The target was a DUF2188 domain-containing protein from Microbacterium.

Target sequence: MNITWKQADHDVYVATRDGEYAGFVAVDGASHVLHDRHSRRLGSYPSLSAARSALESFGAPASASAHRPRRSARSRRRPSTARSR

Starting nanobody, numbered sequentially rather than by an antibody scheme: QVQLQESGGGSVQAGGSLRLSCVASGSSFTRTLLDWYRQAPGKQRELVAGIFPDGFAFYGDFVKGRFTISRDNAKNTVYLQMDSLKPEDTAVYYCAALVRQRGGDFEYYWGHGTQVTVSS

Folding the sequences together gives this model.
């Protein structure tokens, strides 16, 4: 994982993955709110480190598929925690 | 409270260029994340580009270097230079301002949109 972080404002940190924009974290006190690359709120975390780790987890591709999750007899027990295509 | 006014849309042949502008009124422009989104008929609205207060810019995957976002804080204006336009770029383009809220969340303020039509 090649996630790079840059401070874009005194309370905003921007992430890029492999040179592609991946999202940002906005900080307000102890609240570290992670947003994805579409500026959608993903969650609030107690530290920048926790928010960064969460982004890495959300960024891990399930089966490397781009989209289209499907229901099957086994799909709810897949070992991957990342979103499937 | 932020109000946004887009301009610069229109019709152009494939391979052509357009420059969209969005003038923001209200407070806190210099602390505001400014985005361009687009929506084609029958499709969901998708991010085109955004620019942070410090000038860090980012782009949707489909842009592939063809568009450039910029901002002029003295004029409260964000721009989208669109080059090498394709028929697939036909959409209504919206300016958005993401205004900081308590707790690290953002509230979206949207312009009315400007139509871009690219003919083959």
């Amino acid at each position: 994982m090649n996630i790079t972080w840059k401070q874009a404002d005194h309370d905003v940190y921007v992430a890029t993955r492999d040179g592609e924009y991946a999202g940002f974290v906005a900080v307000d006190g102890a609240s570290h709110v992670l947003h994805d690359r579409h500026s959608r709120r993903l969650g609030s975390y107690p530290s920048l480190s926790a928010a960064r780790s969460a982004l890495e987890s959300f960024g891990a591709p399930a089966s490397a598929s781009a989209h289209r999750p499907r229901r099957s007899a086994r799909s709810r027990r897949r070992p991957s925690t990342a979103r499937s295509r | 409270q932020v109000q946004l006014q887009e301009s610069g849309g229109g019709s152009v042949q494939a391979g052509g260029s357009l420059r969209l502008s969005c003038v923001a009124s209200g407070s806190s422009f210099t602390r505001t994340l400014l985005d361009w989104y687009r929506q084609a008929p029958g499709k969901q609205r998708e991010l085109v580009a955004g620019i942070f207060p410090d000038g860090f810019a980012f782009y949707g995957d489909f842009v592939k270097g063809r568009f450039t976002i910029s901002r002029d804080n003295a004029k409260n204006t964000v721009y989208l230079q669109m080059d090498s336009l394709k028929p697939e770029d036909t959409a209504v383009y919206y300016c958005a301002a993401l205004v900081r809220q308590r707790g690290g969340d953002f509230e979206y303020y949207w312009g009315h949109g400007t139509q871009v039509t690219v003919s083959s």

No binder described here was made or assayed; all structures and binding effects are predictions.

## Candidate 1

The binder received F to V at position 58, R to Y at 100 and G to N at 103. F58 had rested against target Y21. R100 had engaged target D11 and the V27 backbone, while the G103 backbone hydrogen-bonded to target D28 and S31. This set was predicted to underperform the starting design. No reliable binding orientation emerged, and the loss could not be assigned to one substitution.

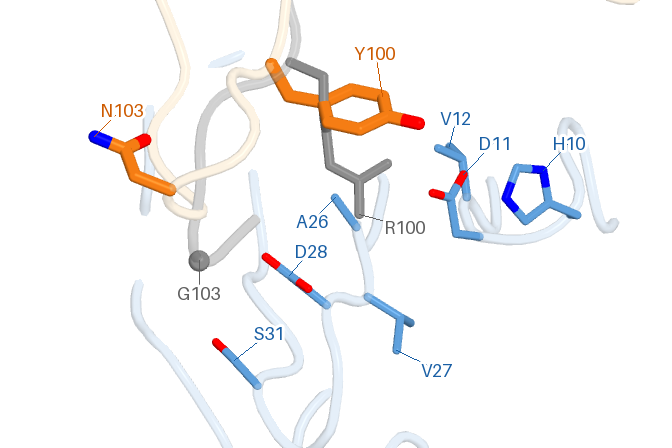
R to Y at 100 and G to N at 103, overlaid on the earlier pose near target D11, V27, D28 and S31, with old side chains gray, new ones orange and target residues blue. Dashes in these pictures mark polar contacts in a single prediction; a bond that most other predictions lack is treated as absent in the text.

## Candidate 2

D to Y at position 105 accompanied Y to T at 108. D105 had formed a salt bridge with target R41, and Y108 a hydrogen bond to the target's S39 backbone. The variant was predicted to bind about as strongly as the starting design. Y105 only grazed target V33, H35 and R41, and T108 made no lasting contact, suggesting that neither original bond was essential.

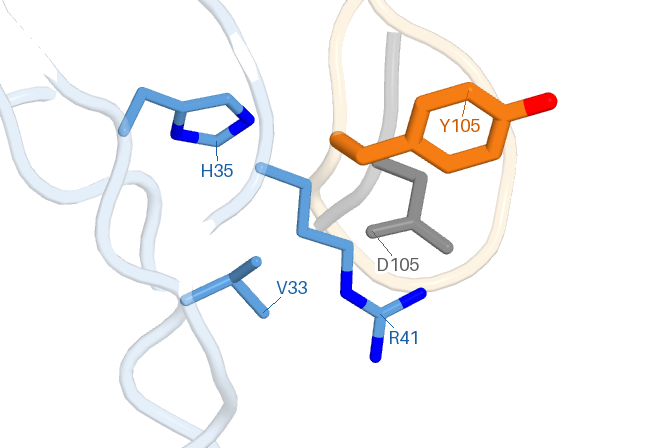
D to Y at 105, near target V33, H35 and R41.

## Candidate 3

F to V at position 52 was paired with G to H at 103. F52 had covered target A8, V12, V14 and F24, and G103 had bonded to target D28 and S31. This binder was expected to bind less avidly than the starting design. Its placement was uncertain. Valine may have underfilled the hydrophobic patch, or the CDR3 loop may have needed glycine's flexibility.

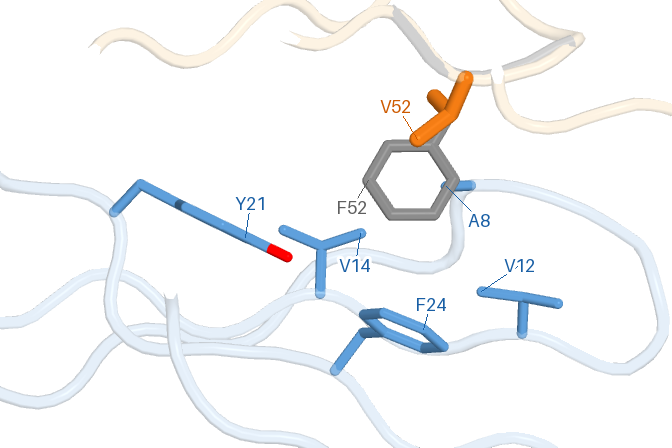
F to V at 52, overlaid on the earlier pose near target A8, V12, V14 and F24.

## Candidate 4

D to P at position 105 replaced the CDR3 partner of target R41. Predicted affinity improved, making this the best design so far. P105 merely brushed target D28, but the binder repositioned: L98 gained contact with target F24, and F106 with target D11 and V12. R100 stopped packing against target D11, and G103 lost its hydrogen bonds. Proline probably acted by constraining the loop.

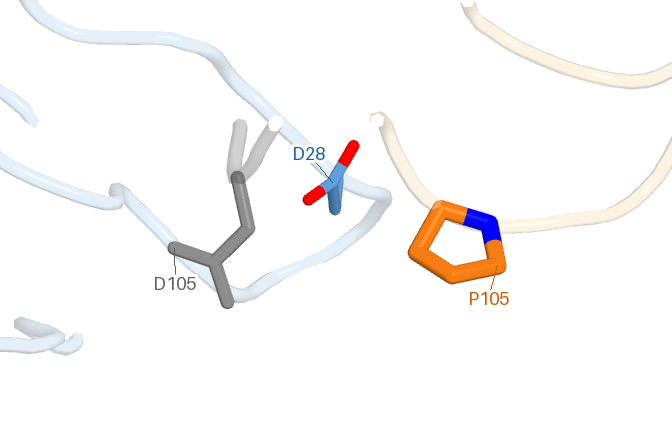
D to P at 105 near target D28, with the old binder overlaid on the new pose.

## Candidate 5

F to L at position 58 was combined with L to F at 98. The old residues had touched target Y21 and F24, respectively. The pair was predicted to hurt binding severely, and the complex could not be modelled with confidence. Like valine earlier, leucine removed the ring at 58, a possible cause that was never isolated.

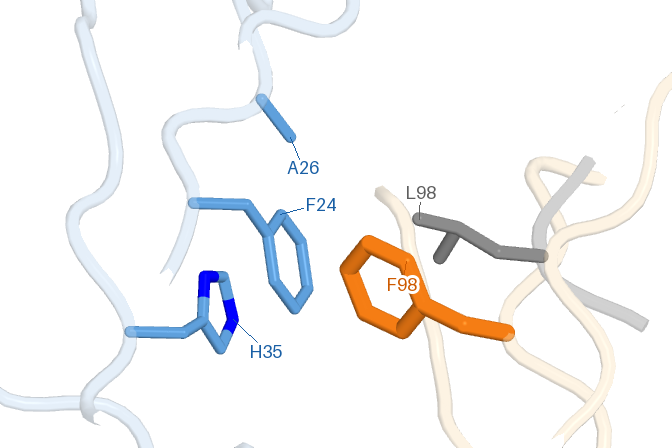
L to F at 98, near target F24, A26 and H35.

## Candidate 6

CDR1 received R to I at position 31 and L to A at 34. R31 had formed a salt bridge with target D9, whereas L34 had no persistent contact. Predicted binding rose above that of the best design so far, and both substitutions were kept. Neither new residue steadily touched the target, and F106 lost a backbone hydrogen bond to target D28, so the contacts did not explain the gain.

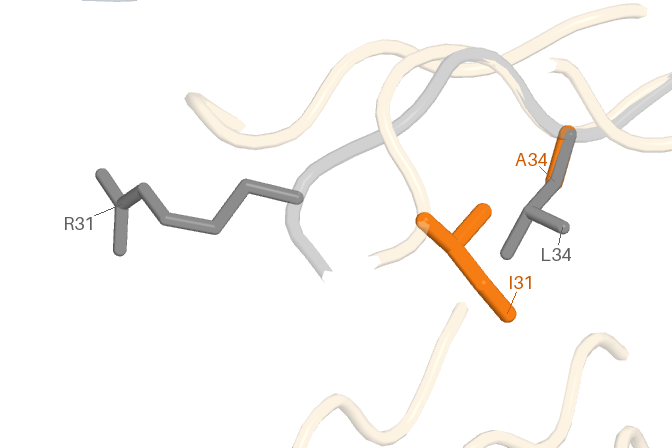
R to I at 31 and L to A at 34, with the old binder overlaid on the new pose and no target residue close enough to draw.

## Candidate 7

L to Y at position 98 enlarged a CDR3 residue that had leaned on target F24. The candidate was predicted to roughly match the best design so far and was not retained. Y98 reached target A26 and H35 as well as F24. The site evidently had room for a ring, but broader contact alone brought no clear benefit.

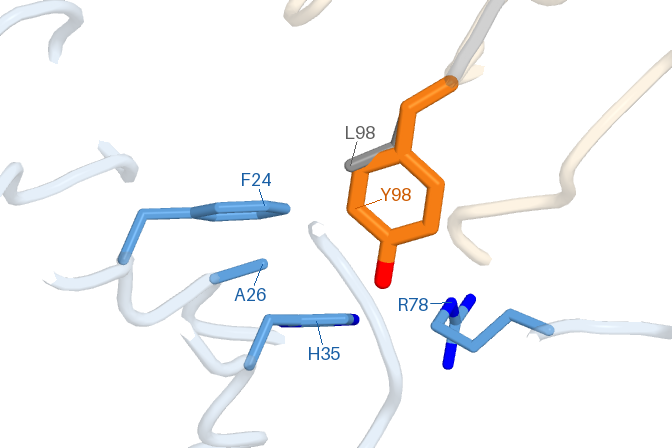
L to Y at 98 near target F24, A26 and H35, with the old binder overlaid on the new pose.

## Candidate 8

L to F at position 33 came with F to S at 106. L33 had contacted target F24, and F106 target D11, V12 and A26. In the model, the variant bound less strongly than the best design so far. F33 still met target F24, but S106 only skimmed target D28. Serine may have been too short, although crowding at 33 could not be excluded.

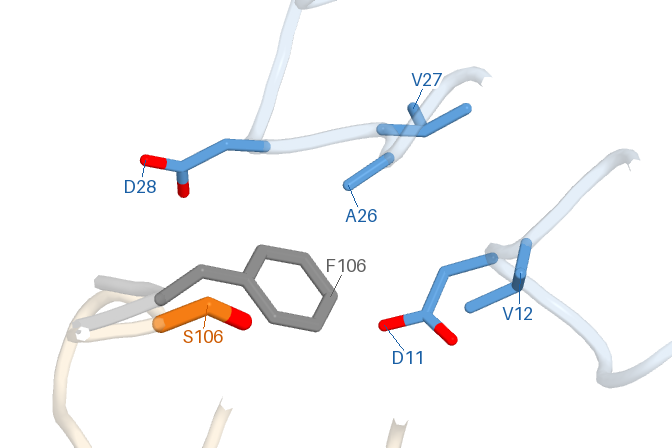
F to S at 106, near target D11, V12, A26 and D28.

## Candidate 9

The substitutions were L to R at position 98 and Y to I at 108. L98 had rested on target F24, while Y108 lightly touched target F24 and S39. Binding was expected to be less avid than for the best design so far. R98 contacted both target residues and hydrogen-bonded to the S39 backbone, while I108 disengaged. A charge beside the hydrophobic patch may have been costly, but the two effects were not separated.

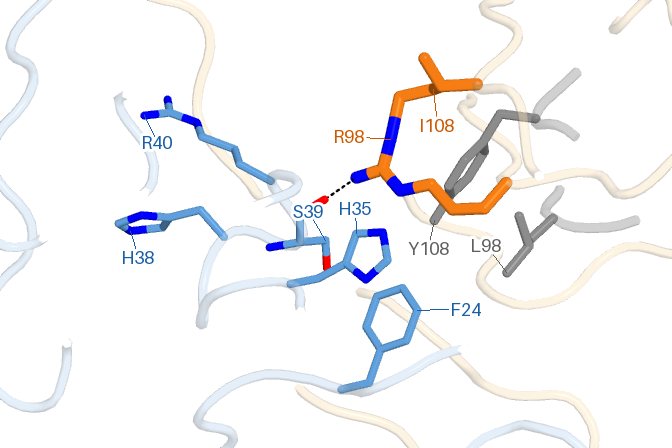
L to R at 98 and Y to I at 108, near target F24, H35 and S39.

## Candidate 10

L to Y at position 98 was paired with G to R at 104. L98 had contacted target F24, and G104 had grazed target D28. Computed affinity improved, and both substitutions were carried forward. Y98 again spanned target F24, A26 and H35, and F106 gained contact with target D28. D61 lost its salt bridge to target R37, and R100 its bonds to target V27 and D28. Because Y98 alone had been neutral, R104 probably contributed, perhaps through loop shape, as it made no stable contact itself.

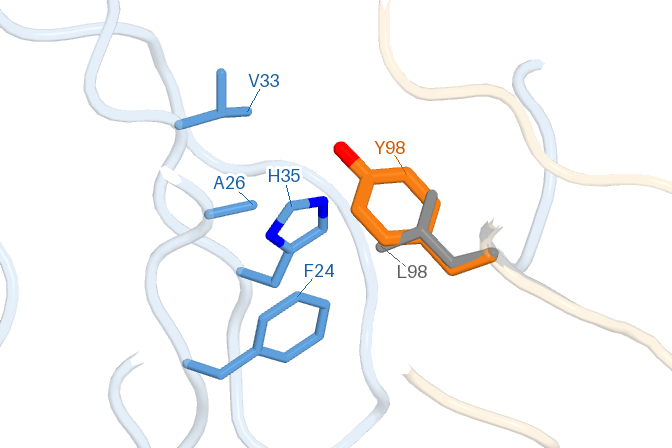
L to Y at 98 near target F24, A26 and H35, with the old binder overlaid on the new pose.

## Candidate 11

D to R at position 54 accompanied Y to G at 108. D54 had formed a salt bridge with target K6 and touched target A8; Y108 had brushed target S39. These changes were predicted to hurt binding greatly. The binder moved, leaving R54 in faint contact with target A8 and D9 and G108 disengaged, although R100 regained contacts with target D11 and V27. Placing a positive charge near target K6 plausibly turned attraction into repulsion, and G108 may have added to the loss.

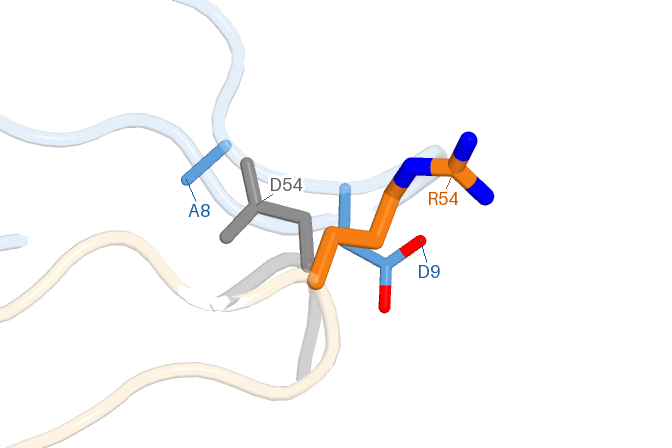
D to R at 54 near target A8 and D9, with the old binder overlaid on the new pose.

## Candidate 12

F to H at position 58 altered the ring lying against target Y21. Predicted binding was essentially level with the best design so far, which stayed in place. H58 preserved the contact, and binder D35 gained a hydrogen bond to target S39. A smaller, more polar ring apparently sufficed.

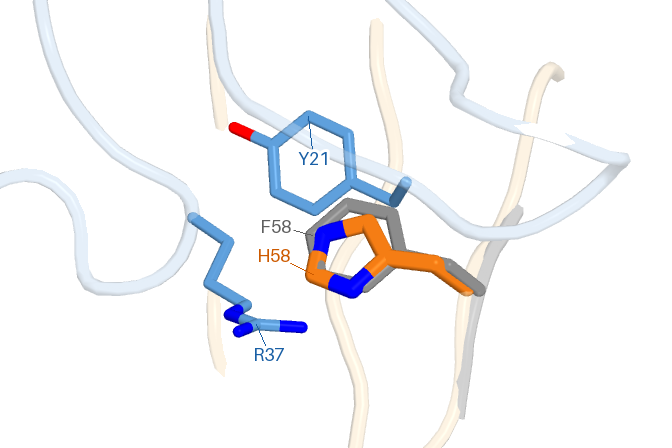
F to H at 58 near target Y21 and R37, with the old binder overlaid on the new pose.

## Candidate 13

Y to T at position 108 shortened a residue that only just reached target S39. The candidate was predicted to perform about as well as the best design so far and was not adopted. T108 had no lasting contact, implying that the tyrosine contributed little.

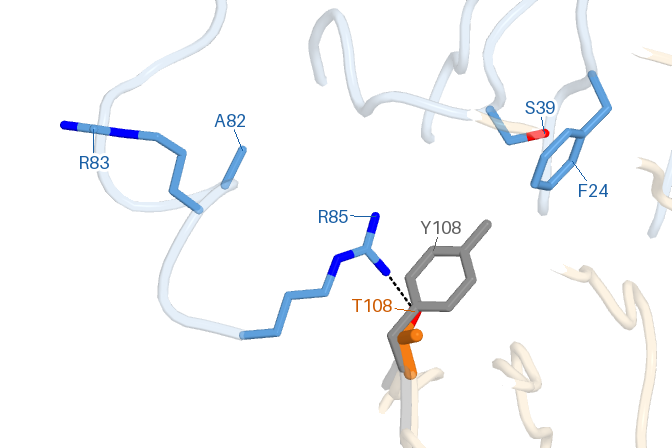
Y to T at 108, near target F24 and S39.

## Candidate 14

This candidate combined F to Y at position 56, V to I at 99 and F to Q at 106. F56 had contacted target K6, V14, T16 and Y21, and V99 had no regular partner. F106 had touched target A26 and D28, bonding to the latter through its backbone. The variant was computed to bind less strongly than the best design so far. Y56 lost target T16 and Y21, and I99 remained unengaged. Q106 held target D28 and added a hydrogen bond to the V27 backbone, while Y108 bonded to target S39. Reduced packing at 56 was a plausible but unproven cause.

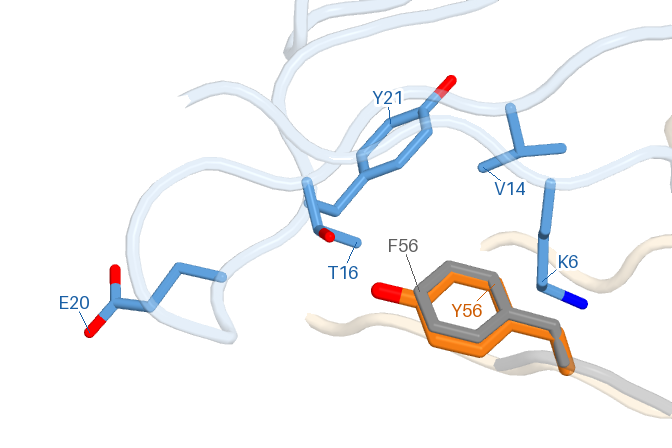
F to Y at 56, near target K6, V14, T16 and Y21.

## Candidate 15

Y to E at position 108 replaced the side chain grazing target S39. This binder was expected to bind less avidly than the best design so far. E108 made no sustained contact. Since threonine had lost the same contact harmlessly, the negative charge may have been responsible, though the contacts did not show how.

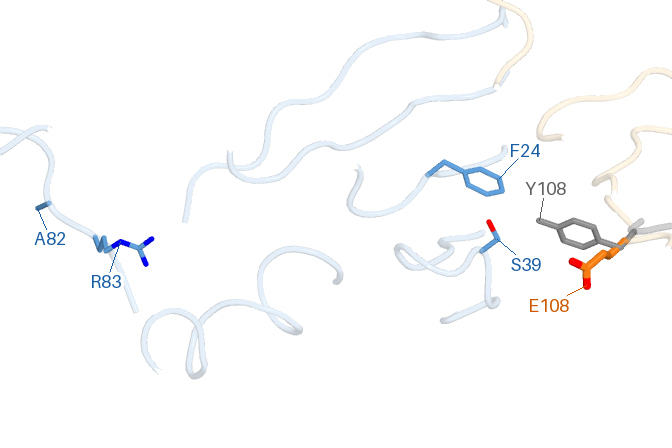
Y to E at 108, near target F24 and S39.

## Candidate 16

D to S at position 54 removed the charge from a CDR2 residue that engaged target K6 and A8. Predicted affinity was reduced. S54 still touched target A8 but formed no salt bridge. This isolated substitution, consistent with the arginine variant, suggested that pairing with target K6 mattered.

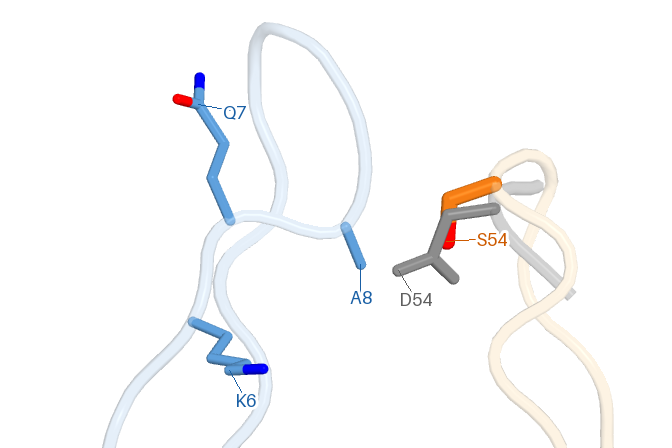
D to S at 54, near target K6, Q7 and A8.

## Candidate 17

P to A at position 53 was joined by Y to T at 108. P53 had rested against target D9, and Y108 had skimmed target S39. The pair was predicted neither to help nor to hurt appreciably and was set aside. A53 barely reached target D9, T108 disengaged, and D61 recovered its salt bridge to target R37. Both positions appeared tolerant of these smaller residues.

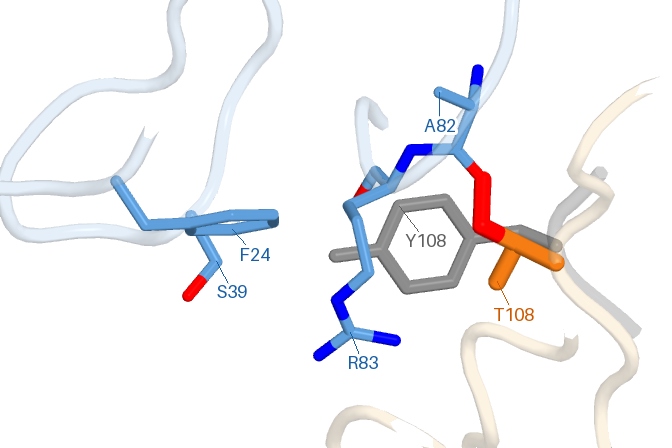
Y to T at 108, near target F24 and S39.

## Candidate 18

The binder received T to I at position 32, F to H at 58 and F to Q at 106. T32 had contacted target V12, F58 target Y21, and F106 target A26 and D28. Predicted binding rose above that of the best design so far, and the set was retained. I32 and H58 kept their predecessors' partners, while Q106 hydrogen-bonded to target D28 and the V27 backbone. Binder D35, L47 and D61 gained contacts with target S39, H38 and R37, respectively. Isoleucine may have suited nonpolar V12 better than threonine did. Credit remained shared, however: H58 alone had been neutral, and Q106 had also appeared in a weaker candidate.

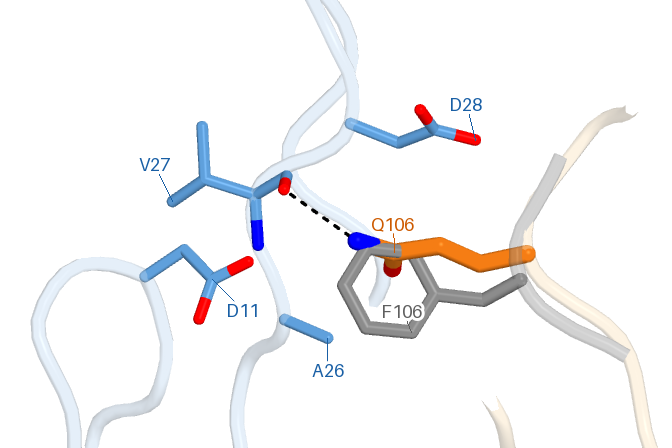
F to Q at 106, near target D11, A26, V27 and D28.

## Final design and target preferences

Candidate 18 was the best overall, with a confidently modelled interface and far stronger predicted binding than the start. It carried I31, I32, A34, H58, Y98, R104, P105 and Q106.

Final sequence: QVQLQESGGGSVQAGGSLRLSCVASGSSFTIILADWYRQAPGKQRELVAGIFPDGFAHYGDFVKGRFTISRDNAKNTVYLQMDSLKPEDTAVYYCAAYVRQRGRPQEYYWGHGTQVTVSS

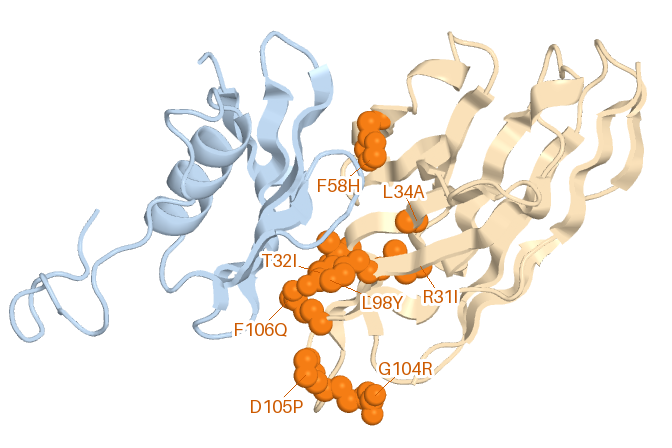
The final complex, with the target pale blue, the binder pale orange and side chains that differ from the start as orange spheres.

The predictions favored hydrophobic and aromatic coverage of the target's strands. Binder F52 covered target A8, V12, V14, Y21 and F24, flanked by I32, L33 and F56. Y98 spanned target F24, A26 and H35, and a ring at 58, either phenylalanine or histidine, met target Y21.

Around this core, the models favored complementary charge, most clearly an acidic residue at 54 facing target K6. Binder R100 paired with target D9 and D11, and D61 with target R37. Binder D35, Y37 and Q106 supplied hydrogen bonds to target S39, H38 and the V27–D28 segment, respectively. Proline at 105 and, less directly, arginine at 104 were favored despite minimal contact, probably for shaping CDR3.

The predictions argued against serine at 54 and glutamate at 108. Arginine at 54 or 98, valine at 52, aliphatic residues at 58, tyrosine at 56 and serine at 106 also warranted caution, although each was seen only alongside other substitutions.